How does a binder grip a surface where exposed backbone and small hydrophobic patches lie among charged side chains? That is the problem at this site on uroporphyrin-III methyltransferase, where strands, loops and helices meet: covering nonpolar surface generally pays, but polar groups stripped of water need new partners.

The binder is a nanobody, and each variant is compared with the baseline, the best design up to that point. All structures and binding changes here are computed predictions, not laboratory measurements.

Target sequence: MIIHCKRAYEAASAGDGQRFLVDRLWPRGVSREQLQAQWLKDVAPSTELRQWFDHRAERWDAFRQRYQQELAAHPQLLAPLRDALDAGPVTLVYGARDTEHNQAVALREYLLSHPRRTP

Starting nanobody: QWQLVESGGGLVQAGGSLRLSCTASGFTVGSHGFGWYRQTAGNEREWVAFINKSGRTSYADSVKGRFTISRDNAKNTVYLQMNSLKPEDTAVYYCATNVLSGENIYSGKVYWGQGTPVTVSS

Computed backbone of the complex, before any changes:
């Protein structure tokens, strides 16, 4: 797997591969033409978890654990990402300003540590 | 420590061939997906070729039919065979993978080699 994370406000590039927006809310001020990503709204953290985290870096370890529990509970929601990862690089697009403590980073860690089982 | 070392770049005439190598240290190539990327001055790196963990391959449209990615687990090396080279293929070529484990502050980030320059003259 090759998984990049990129802010929604950075331009799409030829190195991005398939692009997926992993926010529950659409990034302010970004058009669909600018974003060039498939919106995976339901893969994003629940509204309750996002609001509890509130971009607080001191809550990062707990956020990662809770978000991974949400992902594990609905594995079918990851199918578009897993199909894309079999075919090439993927970029997880996110709106947050913190490039190290956001849901795209946590989702990447989950995908890398929980690869699809292949027959 | 983990390393990716690209080699095999150089100067070649249009229509010629080169084989690039990416040798891994500190982890096995058979347990990872790998990509070849290339970069020209002033631009972001562009994806060129990909091989997944199971050996499936894919390519950017600009190189399909000319480039072949492969893996040799015994040599812990990923290759890019580049045939029918064009001046537009001139770039620095990088191999890349995600590395999750080990001691680094960038766990899970894409890890890059140093790059190997390729120049295709007309």
């Amino acid at each position: 797997m090759i998984i990049h994370c990129k802010r929604a406000y950075e331009a799409a590039s030829a190195g991005d591969g398939q692009r997926f927006l992993v926010d529950r809310l659409w990034p302010r001020g970004v058009s669909r033409e600018q974003l060039q990503a498939q919106w995976l709204k339901d893969v994003a953290p629940s509204t309750e978890l996002r609001q509890w985290f509130d971009h607080r870096a001191e809550r990062w370890d707990a956020f990662r654990q809770r978000y991974q529990q949400e992902l594990a509970a609905h594995p079918q929601l990851l199918a578009p990402l897993r199909d894309a990862l079999d075919a090439g690089p993927v970029t997880l697009v996110y709106g947050a300003r913190d490039t190290e403590h956001n849901q795209a980073v946590a989702l990447r860690e989950y995908l890398l540590s929980h690869p699809r089982r292949t027959p | 420590q983990w390393q990716l070392v690209e080699s095999g770049g150089g100067l070649v005439q249009a229509g010629g061939s080169l084989r690039l190598s990416c040798t891994a240290s500190g982890f096995t190539v058979g347990s990872h997906g790998f990509g070849w990327y290339r970069q020209t001055a002033g631009n972001e790196r562009e994806w060129v070729a990909f091989i997944n963990k199971s050996g499936r391959t894919s390519y950017a449209d600009s190189v399909k039919g000319r480039f072949t990615i492969s893996r040799d687990n015994a040599k812990n090396t990923v290759y890019l065979q580049m045939n029918s080279l064009k001046p537009e293929d001139t770039a620095v070529y990088y191999c890349a993978t995600n590395v999750l484990s080990g001691e680094n502050i960038y766990s899970g980030k894409v890890y890059w080699g140093q790059g190997t320059p390729v120049t295709v003259s007309s």

Residues are numbered sequentially along each chain, not by an antibody scheme.

## Methionine at 97

What does Thr97Met do at the base of the binder's CDR3 loop?

It is computed to be strongly unfavorable. Threonine only grazes target Ile2, yet with methionine no reliable complex is predicted. So slight a contact does not explain the loss, though the longer side chain may disturb the loop's base.

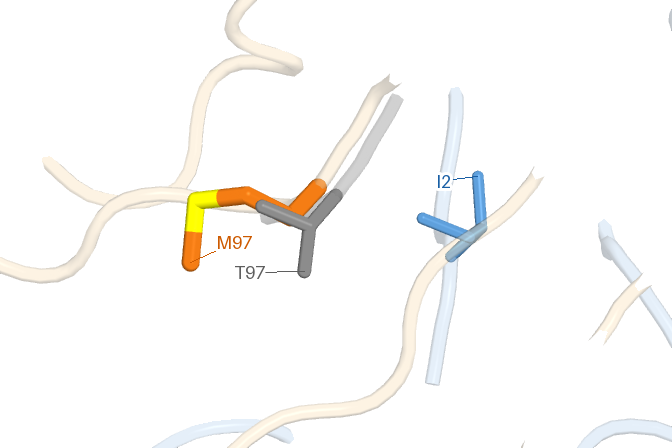
Thr97Met, with the old side chain in gray, the new one in orange and target Ile2 in blue. Each close-up shows one of several predicted models, with close polar atoms joined by dashes; the description keeps to bonds found in a majority of the models.

## Serine at 96

How does the neighboring substitution, Ala96Ser, fare?

This variant is also computed to be strongly unfavorable. Alanine has only marginal contact with target Ile2, and the serine variant cannot be placed with confidence. The cause may lie within the nanobody's own fold.

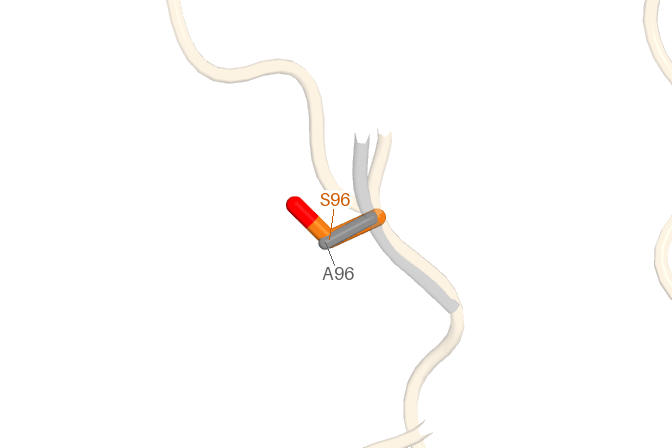
Ala96Ser overlaid on the earlier design's pose, with no target residue near enough to draw.

## Valine at 50

What happens when Phe50Val puts a smaller hydrophobic residue in CDR2?

The change is computed to be highly unfavorable. The phenylalanine ring rests against target Ile2, Ala87, Gly88 and Pro89, linking a strand to a neighboring turn. Valine, which yields no dependable pose, is probably too short to span them.

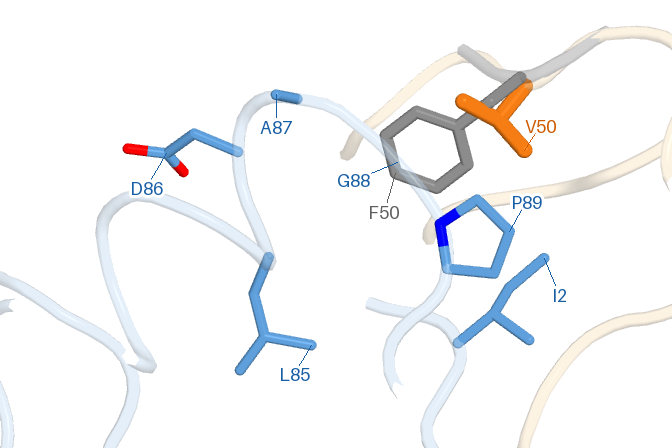
Phe50Val on the earlier design's pose, with target Ile2 and Leu85 through Pro89.

## Phenylalanine at 108

What comes of adding a ring to CDR3 with Gly108Phe?

It is computed to be unfavorable by a wide margin. The binder's glycine hydrogen-bonds through its backbone to target Arg108, whereas the variant has no convincing docked arrangement. A ring may crowd this spot, or the loop may need glycine's backbone freedom.

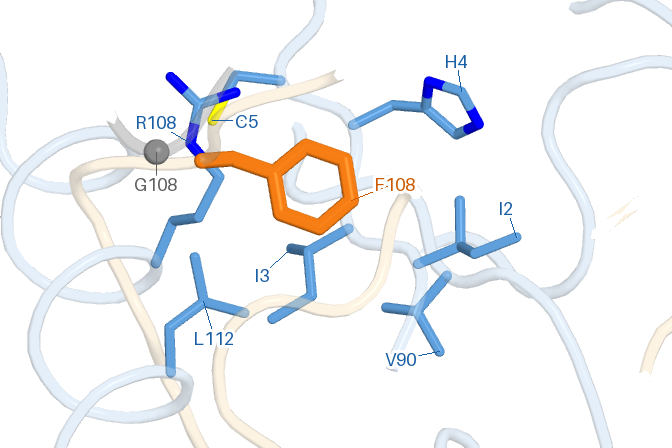
Gly108Phe on the earlier design's pose, among target residues including Ile2, His4, Arg108 and Leu112.

## Methionine at 109

How does CDR3 respond to Lys109Met?

The substitution is computed to be strongly unfavorable. Binder Lys109 forms a salt bridge with target Glu100. Methionine is similarly long and flexible but neutral, and the complex becomes uncertain, suggesting that the charge helps position the starting design.

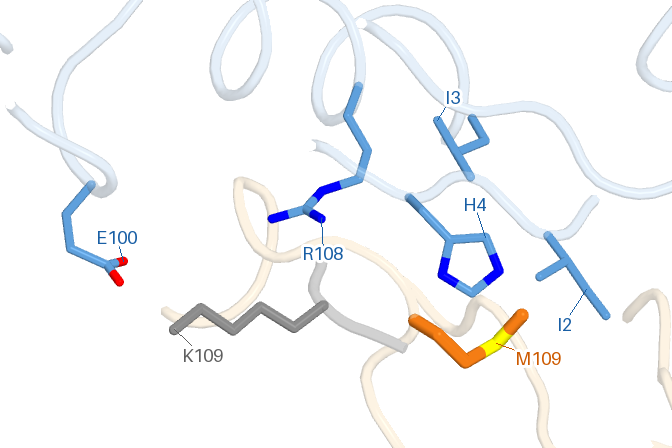
Lys109Met on the earlier design's pose, with target Ile2, Ile3, His4, Glu100 and Arg108.

## Asparagine at 58

What is the effect of Ser58Asn in CDR2?

On this baseline it is computed to be highly unfavorable. Serine hydrogen-bonds to the backbone of target Ala87, and the variant gives no trustworthy pose. Asparagine can also donate a hydrogen bond, so the contacts leave this result unexplained.

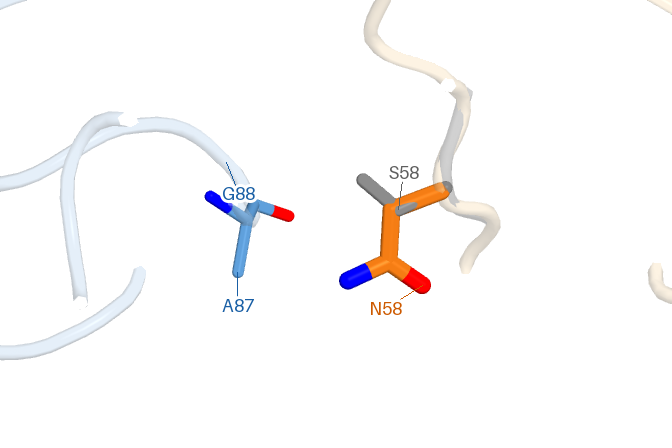
Ser58Asn on the earlier design's pose, beside target Ala87 and Gly88.

## Tyrosine at 50

What if Phe50Tyr adds a hydroxyl to the CDR2 ring?

That is computed to be unfavorable. Tyrosine still lies against target Ile2, Ala87 and Gly88 and gains a hydrogen bond to the backbone of Leu85, but it loses Pro89. The new bond apparently does not repay the lost packing and the cost of taking a hydroxyl out of water.

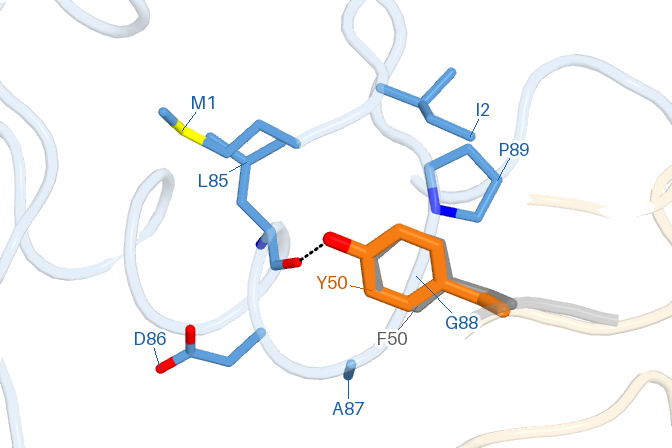
Phe50Tyr with target Met1, Ile2 and Leu85 through Pro89.

## Tyrosine at 109

Where does Lys109Tyr, in CDR3, leave the design?

The variant is computed to be strongly unfavorable, so the starting design remains the baseline. Tyrosine cannot reproduce the salt bridge to target Glu100, and no reliable complex emerges. Two differently shaped neutral residues behaving alike points to the missing charge.

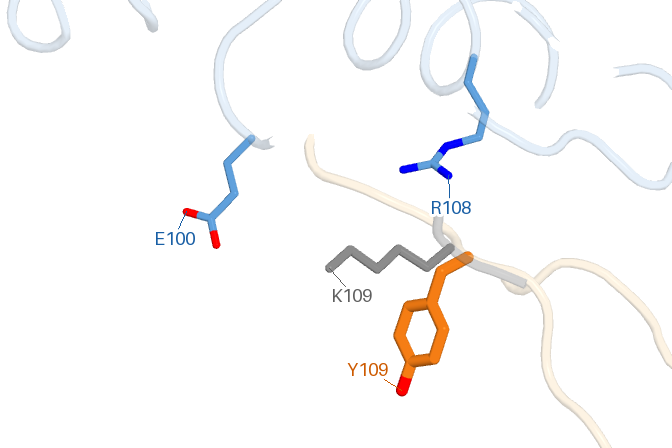
Lys109Tyr with target Glu100 and Arg108.

## Aspartate at 98

What follows when Asn98Asp turns a CDR3 amide into an acid?

The substitution is computed to be favorable and joins the baseline. Aspartate keeps asparagine's packing against target Ile2 and Leu112 and its hydrogen bond to the Ile3 backbone. It adds contact with target Met1 and a salt bridge to Arg108, so the gain plausibly comes from a complementary charge in nearly the same shape.

The loop also adjusts. Binder Ile105 gains contact with target Glu109, binder Val110 reaches target Ile2, and a backbone hydrogen bond to target Arg108 passes from binder Gly108 to Lys109.

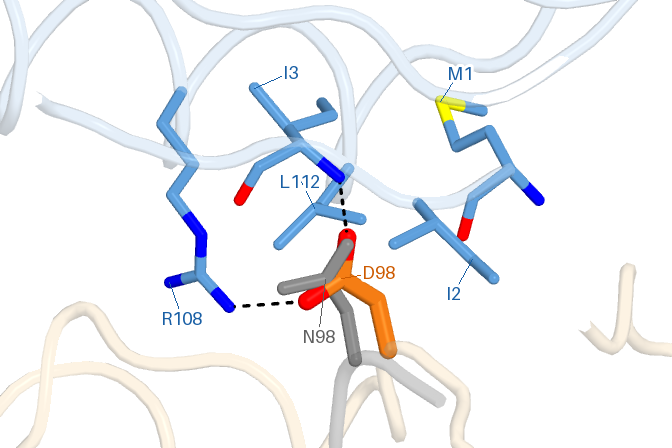
Asn98Asp with target Met1, Ile2, Ile3, Arg108 and Leu112.

## Isoleucine at 98

How does a hydrophobic residue fare there, as Asp98Ile?

It is computed to be highly unfavorable. Although target Met1, Ile2 and Leu112 offer nonpolar surface, an isoleucine side chain can neither hydrogen-bond to Ile3 nor pair with Arg108. The pose becomes unreliable, probably because these polar groups need a partner.

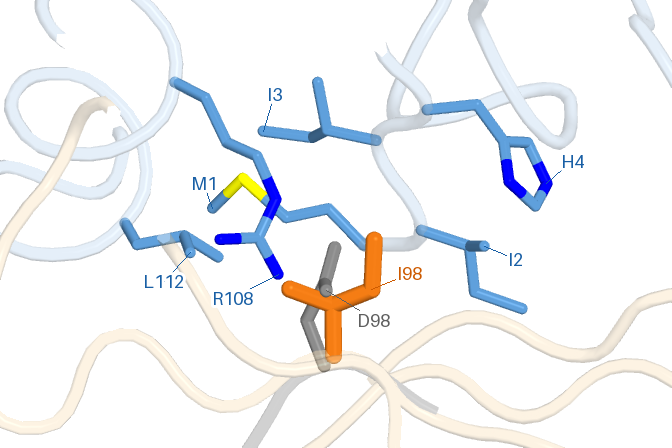
Asp98Ile on the earlier design's pose, with target Met1, Ile2, Ile3, Arg108 and Leu112.

## Alanine at 33

What does one extra methyl group, from Gly33Ala, do in CDR1?

This change is computed to be favorable and is carried forward. Glycine scarcely reaches target Met1 and Ile2, while alanine settles against Met1. Framework Tyr37 of the binder also gains packing with target His4. The methyl may fill a small gap, steady the backbone, or both.

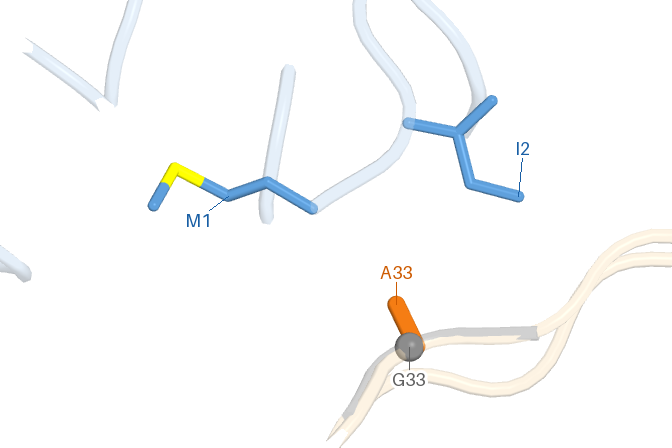
Gly33Ala beside target Met1 and Ile2.

## Threonine at 58

How does Ser58Thr in CDR2 compare with the baseline?

It is computed to be roughly neutral, and serine stays. Threonine preserves the hydrogen bond to the backbone of target Ala87 and adds packing against that residue, with no evident benefit.

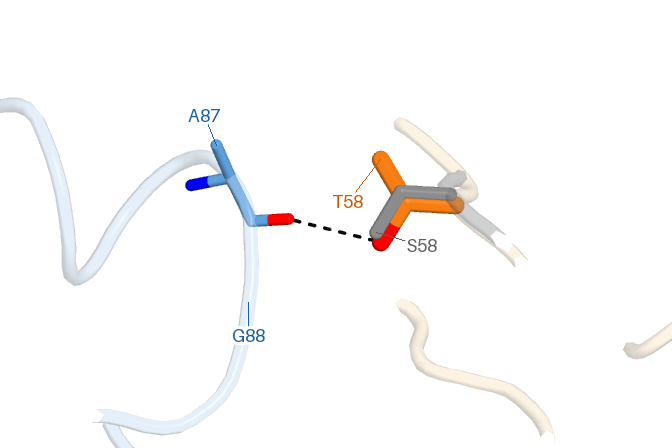
Ser58Thr beside target Ala87 and Gly88.

## Proline at 105

What happens when Ile105Pro constrains the CDR3 backbone?

The variant is computed to be unfavorable. In this baseline, isoleucine leans on target Leu112 and Ser113, and its backbone hydrogen-bonds to target Arg108. Proline keeps no consistent contact, perhaps because its ring bends the loop away from that helix.

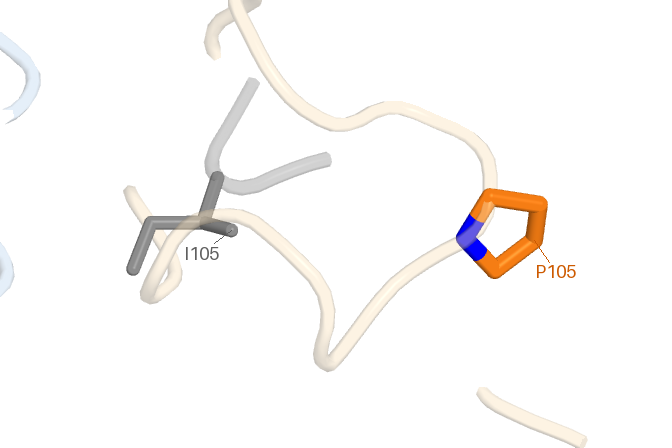
Ile105Pro, with the old binder overlaid on the new pose and no target residue near enough to draw.

## Arginine at 106

What does Tyr106Arg do at the next CDR3 position?

It is computed to be favorable, and the baseline takes it up. Tyrosine lies against target Glu109, and arginine keeps that packing while adding a salt bridge. The pairing seems to outweigh repulsion from target Arg64 nearby. Elsewhere, binder Phe50 gains contact with target Asp86.

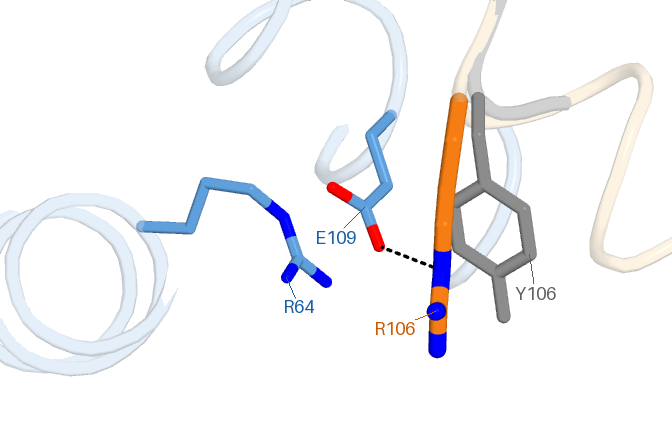
Tyr106Arg with target Arg64 and Glu109.

## Tyrosine at 107

What results from enlarging a CDR3 side chain with Ser107Tyr?

The substitution is computed to be unfavorable. Serine only brushes target Val105 and Arg108, and tyrosine finds no lasting contact, while binder Phe50 loses target Asp86. The added bulk may shift the binder without offering anything in return.

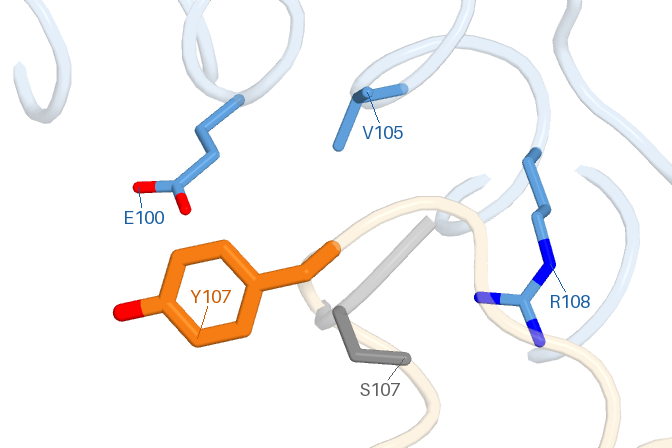
Ser107Tyr with target Glu100, Val105 and Arg108.

## Isoleucine at 110

How does the conservative CDR3 substitution Val110Ile turn out?

It too is computed to be unfavorable. Valine touches both Ile2 and His4 of the target, whereas isoleucine keeps only His4, and binder Phe50 again loses target Asp86. A larger residue making less contact suggests that the space already suits valine.

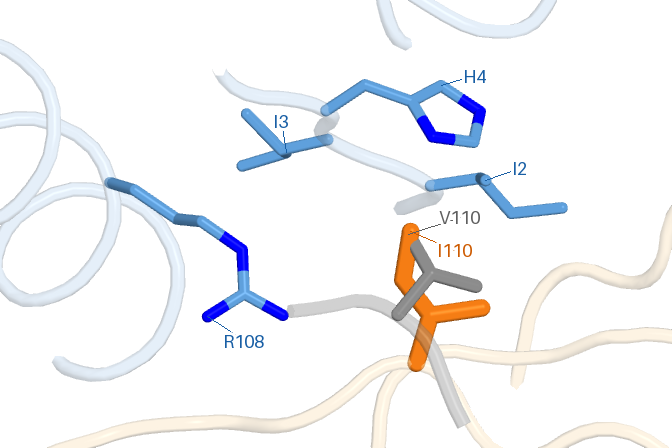
Val110Ile with target Ile2, Ile3, His4 and Arg108.

## Serine at 98

What about a small polar residue in CDR3, through Asp98Ser?

This is computed to be strongly unfavorable, and the binder can no longer be confidently placed. Serine gives up the salt bridge to target Arg108, but neutral asparagine supports a pose, so charge is unlikely to be the whole reason. Serine may also be too short to reach target Ile3 and Leu112.

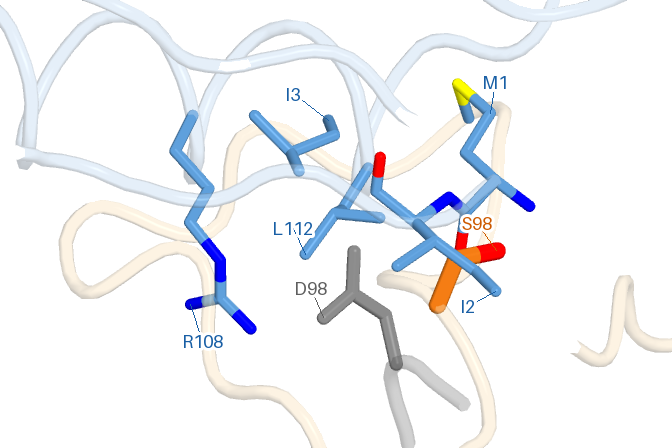
Asp98Ser on the earlier design's pose, with target Met1, Ile2, Ile3, Arg108 and Leu112.

## Asparagine at 58 again

What does Ser58Asn do in CDR2 of the present baseline?

Here it is computed to be about neutral, and it is not kept. Asparagine maintains serine's hydrogen bond to the backbone of target Ala87. The contrast with its large penalty in the starting design suggests that an interface better supported elsewhere can absorb the change.

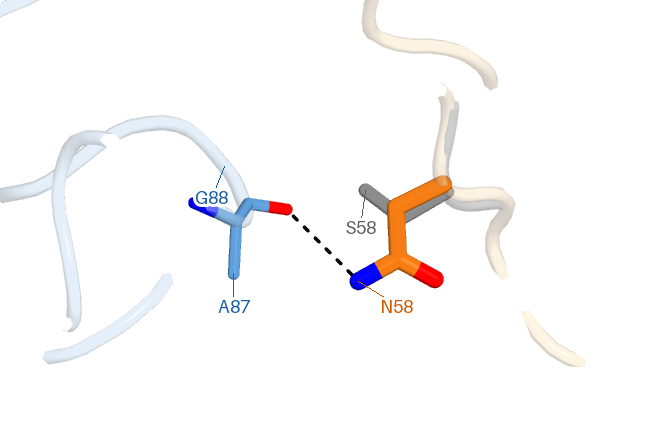
Ser58Asn with target Ala87 and Gly88.

## The resulting design

The best design overall carries Gly33Ala, Asn98Asp and Tyr106Arg. Together they are computed to be strongly favorable relative to the start, and the interface is predicted with confidence.

Final nanobody: QWQLVESGGGLVQAGGSLRLSCTASGFTVGSHAFGWYRQTAGNEREWVAFINKSGRTSYADSVKGRFTISRDNAKNTVYLQMNSLKPEDTAVYYCATDVLSGENIRSGKVYWGQGTPVTVSS

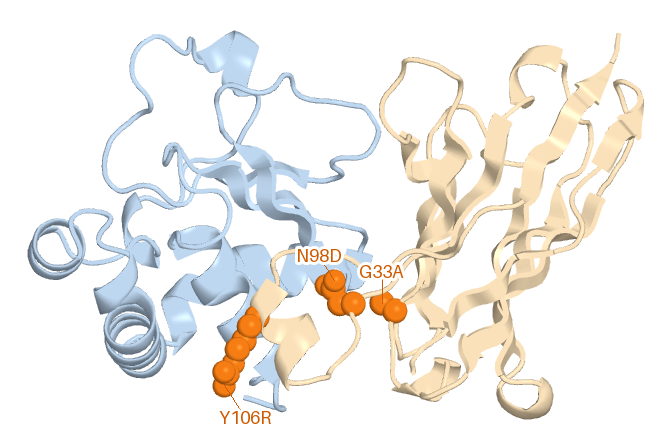
The whole final complex, with the target in pale blue, the binder in pale orange and the side chains that differ from the start as orange spheres.

## What does this target want from a binder?

The predictions favor complementary charges facing the target helix that bears Arg108 and Glu109. Binder Asp98 pairs with the first while hydrogen-bonding to the target's Ile3 backbone, and binder Arg106 pairs with the second. The backbone of binder Asn104, Ile105 and Lys109 gives target Arg108 further partners. Lysine is also preferred at binder position 109 in the starting design, although its salt bridge to target Glu100 is absent from the final model.

Around these charges, the predictions favor closely fitted nonpolar side chains: alanine at binder position 33 against target Met1, phenylalanine at 50 between target Ile2 and Pro89, isoleucine at 105 against target Leu112, and valine at 110 across target Ile2 and His4.

The binder's framework contributes in the model too, though no variant tests it. Tyr37 and Trp112 meet target His4, Glu44 pairs with target Lys6, and Arg45 and Trp47 bond backbone to backbone with target Gly15 and Ala14. In CDR2, binder positions 52 and 58 hydrogen-bond to the backbone of target Asp86 and Ala87, with serine, threonine or asparagine serving at 58 in the later baselines.

The predictions argue against extra bulk at binder positions 97, 107, 108 and 110, serine at 96, proline at 105, valine or tyrosine at 50, and a hydrophobic or shortened side chain at 98.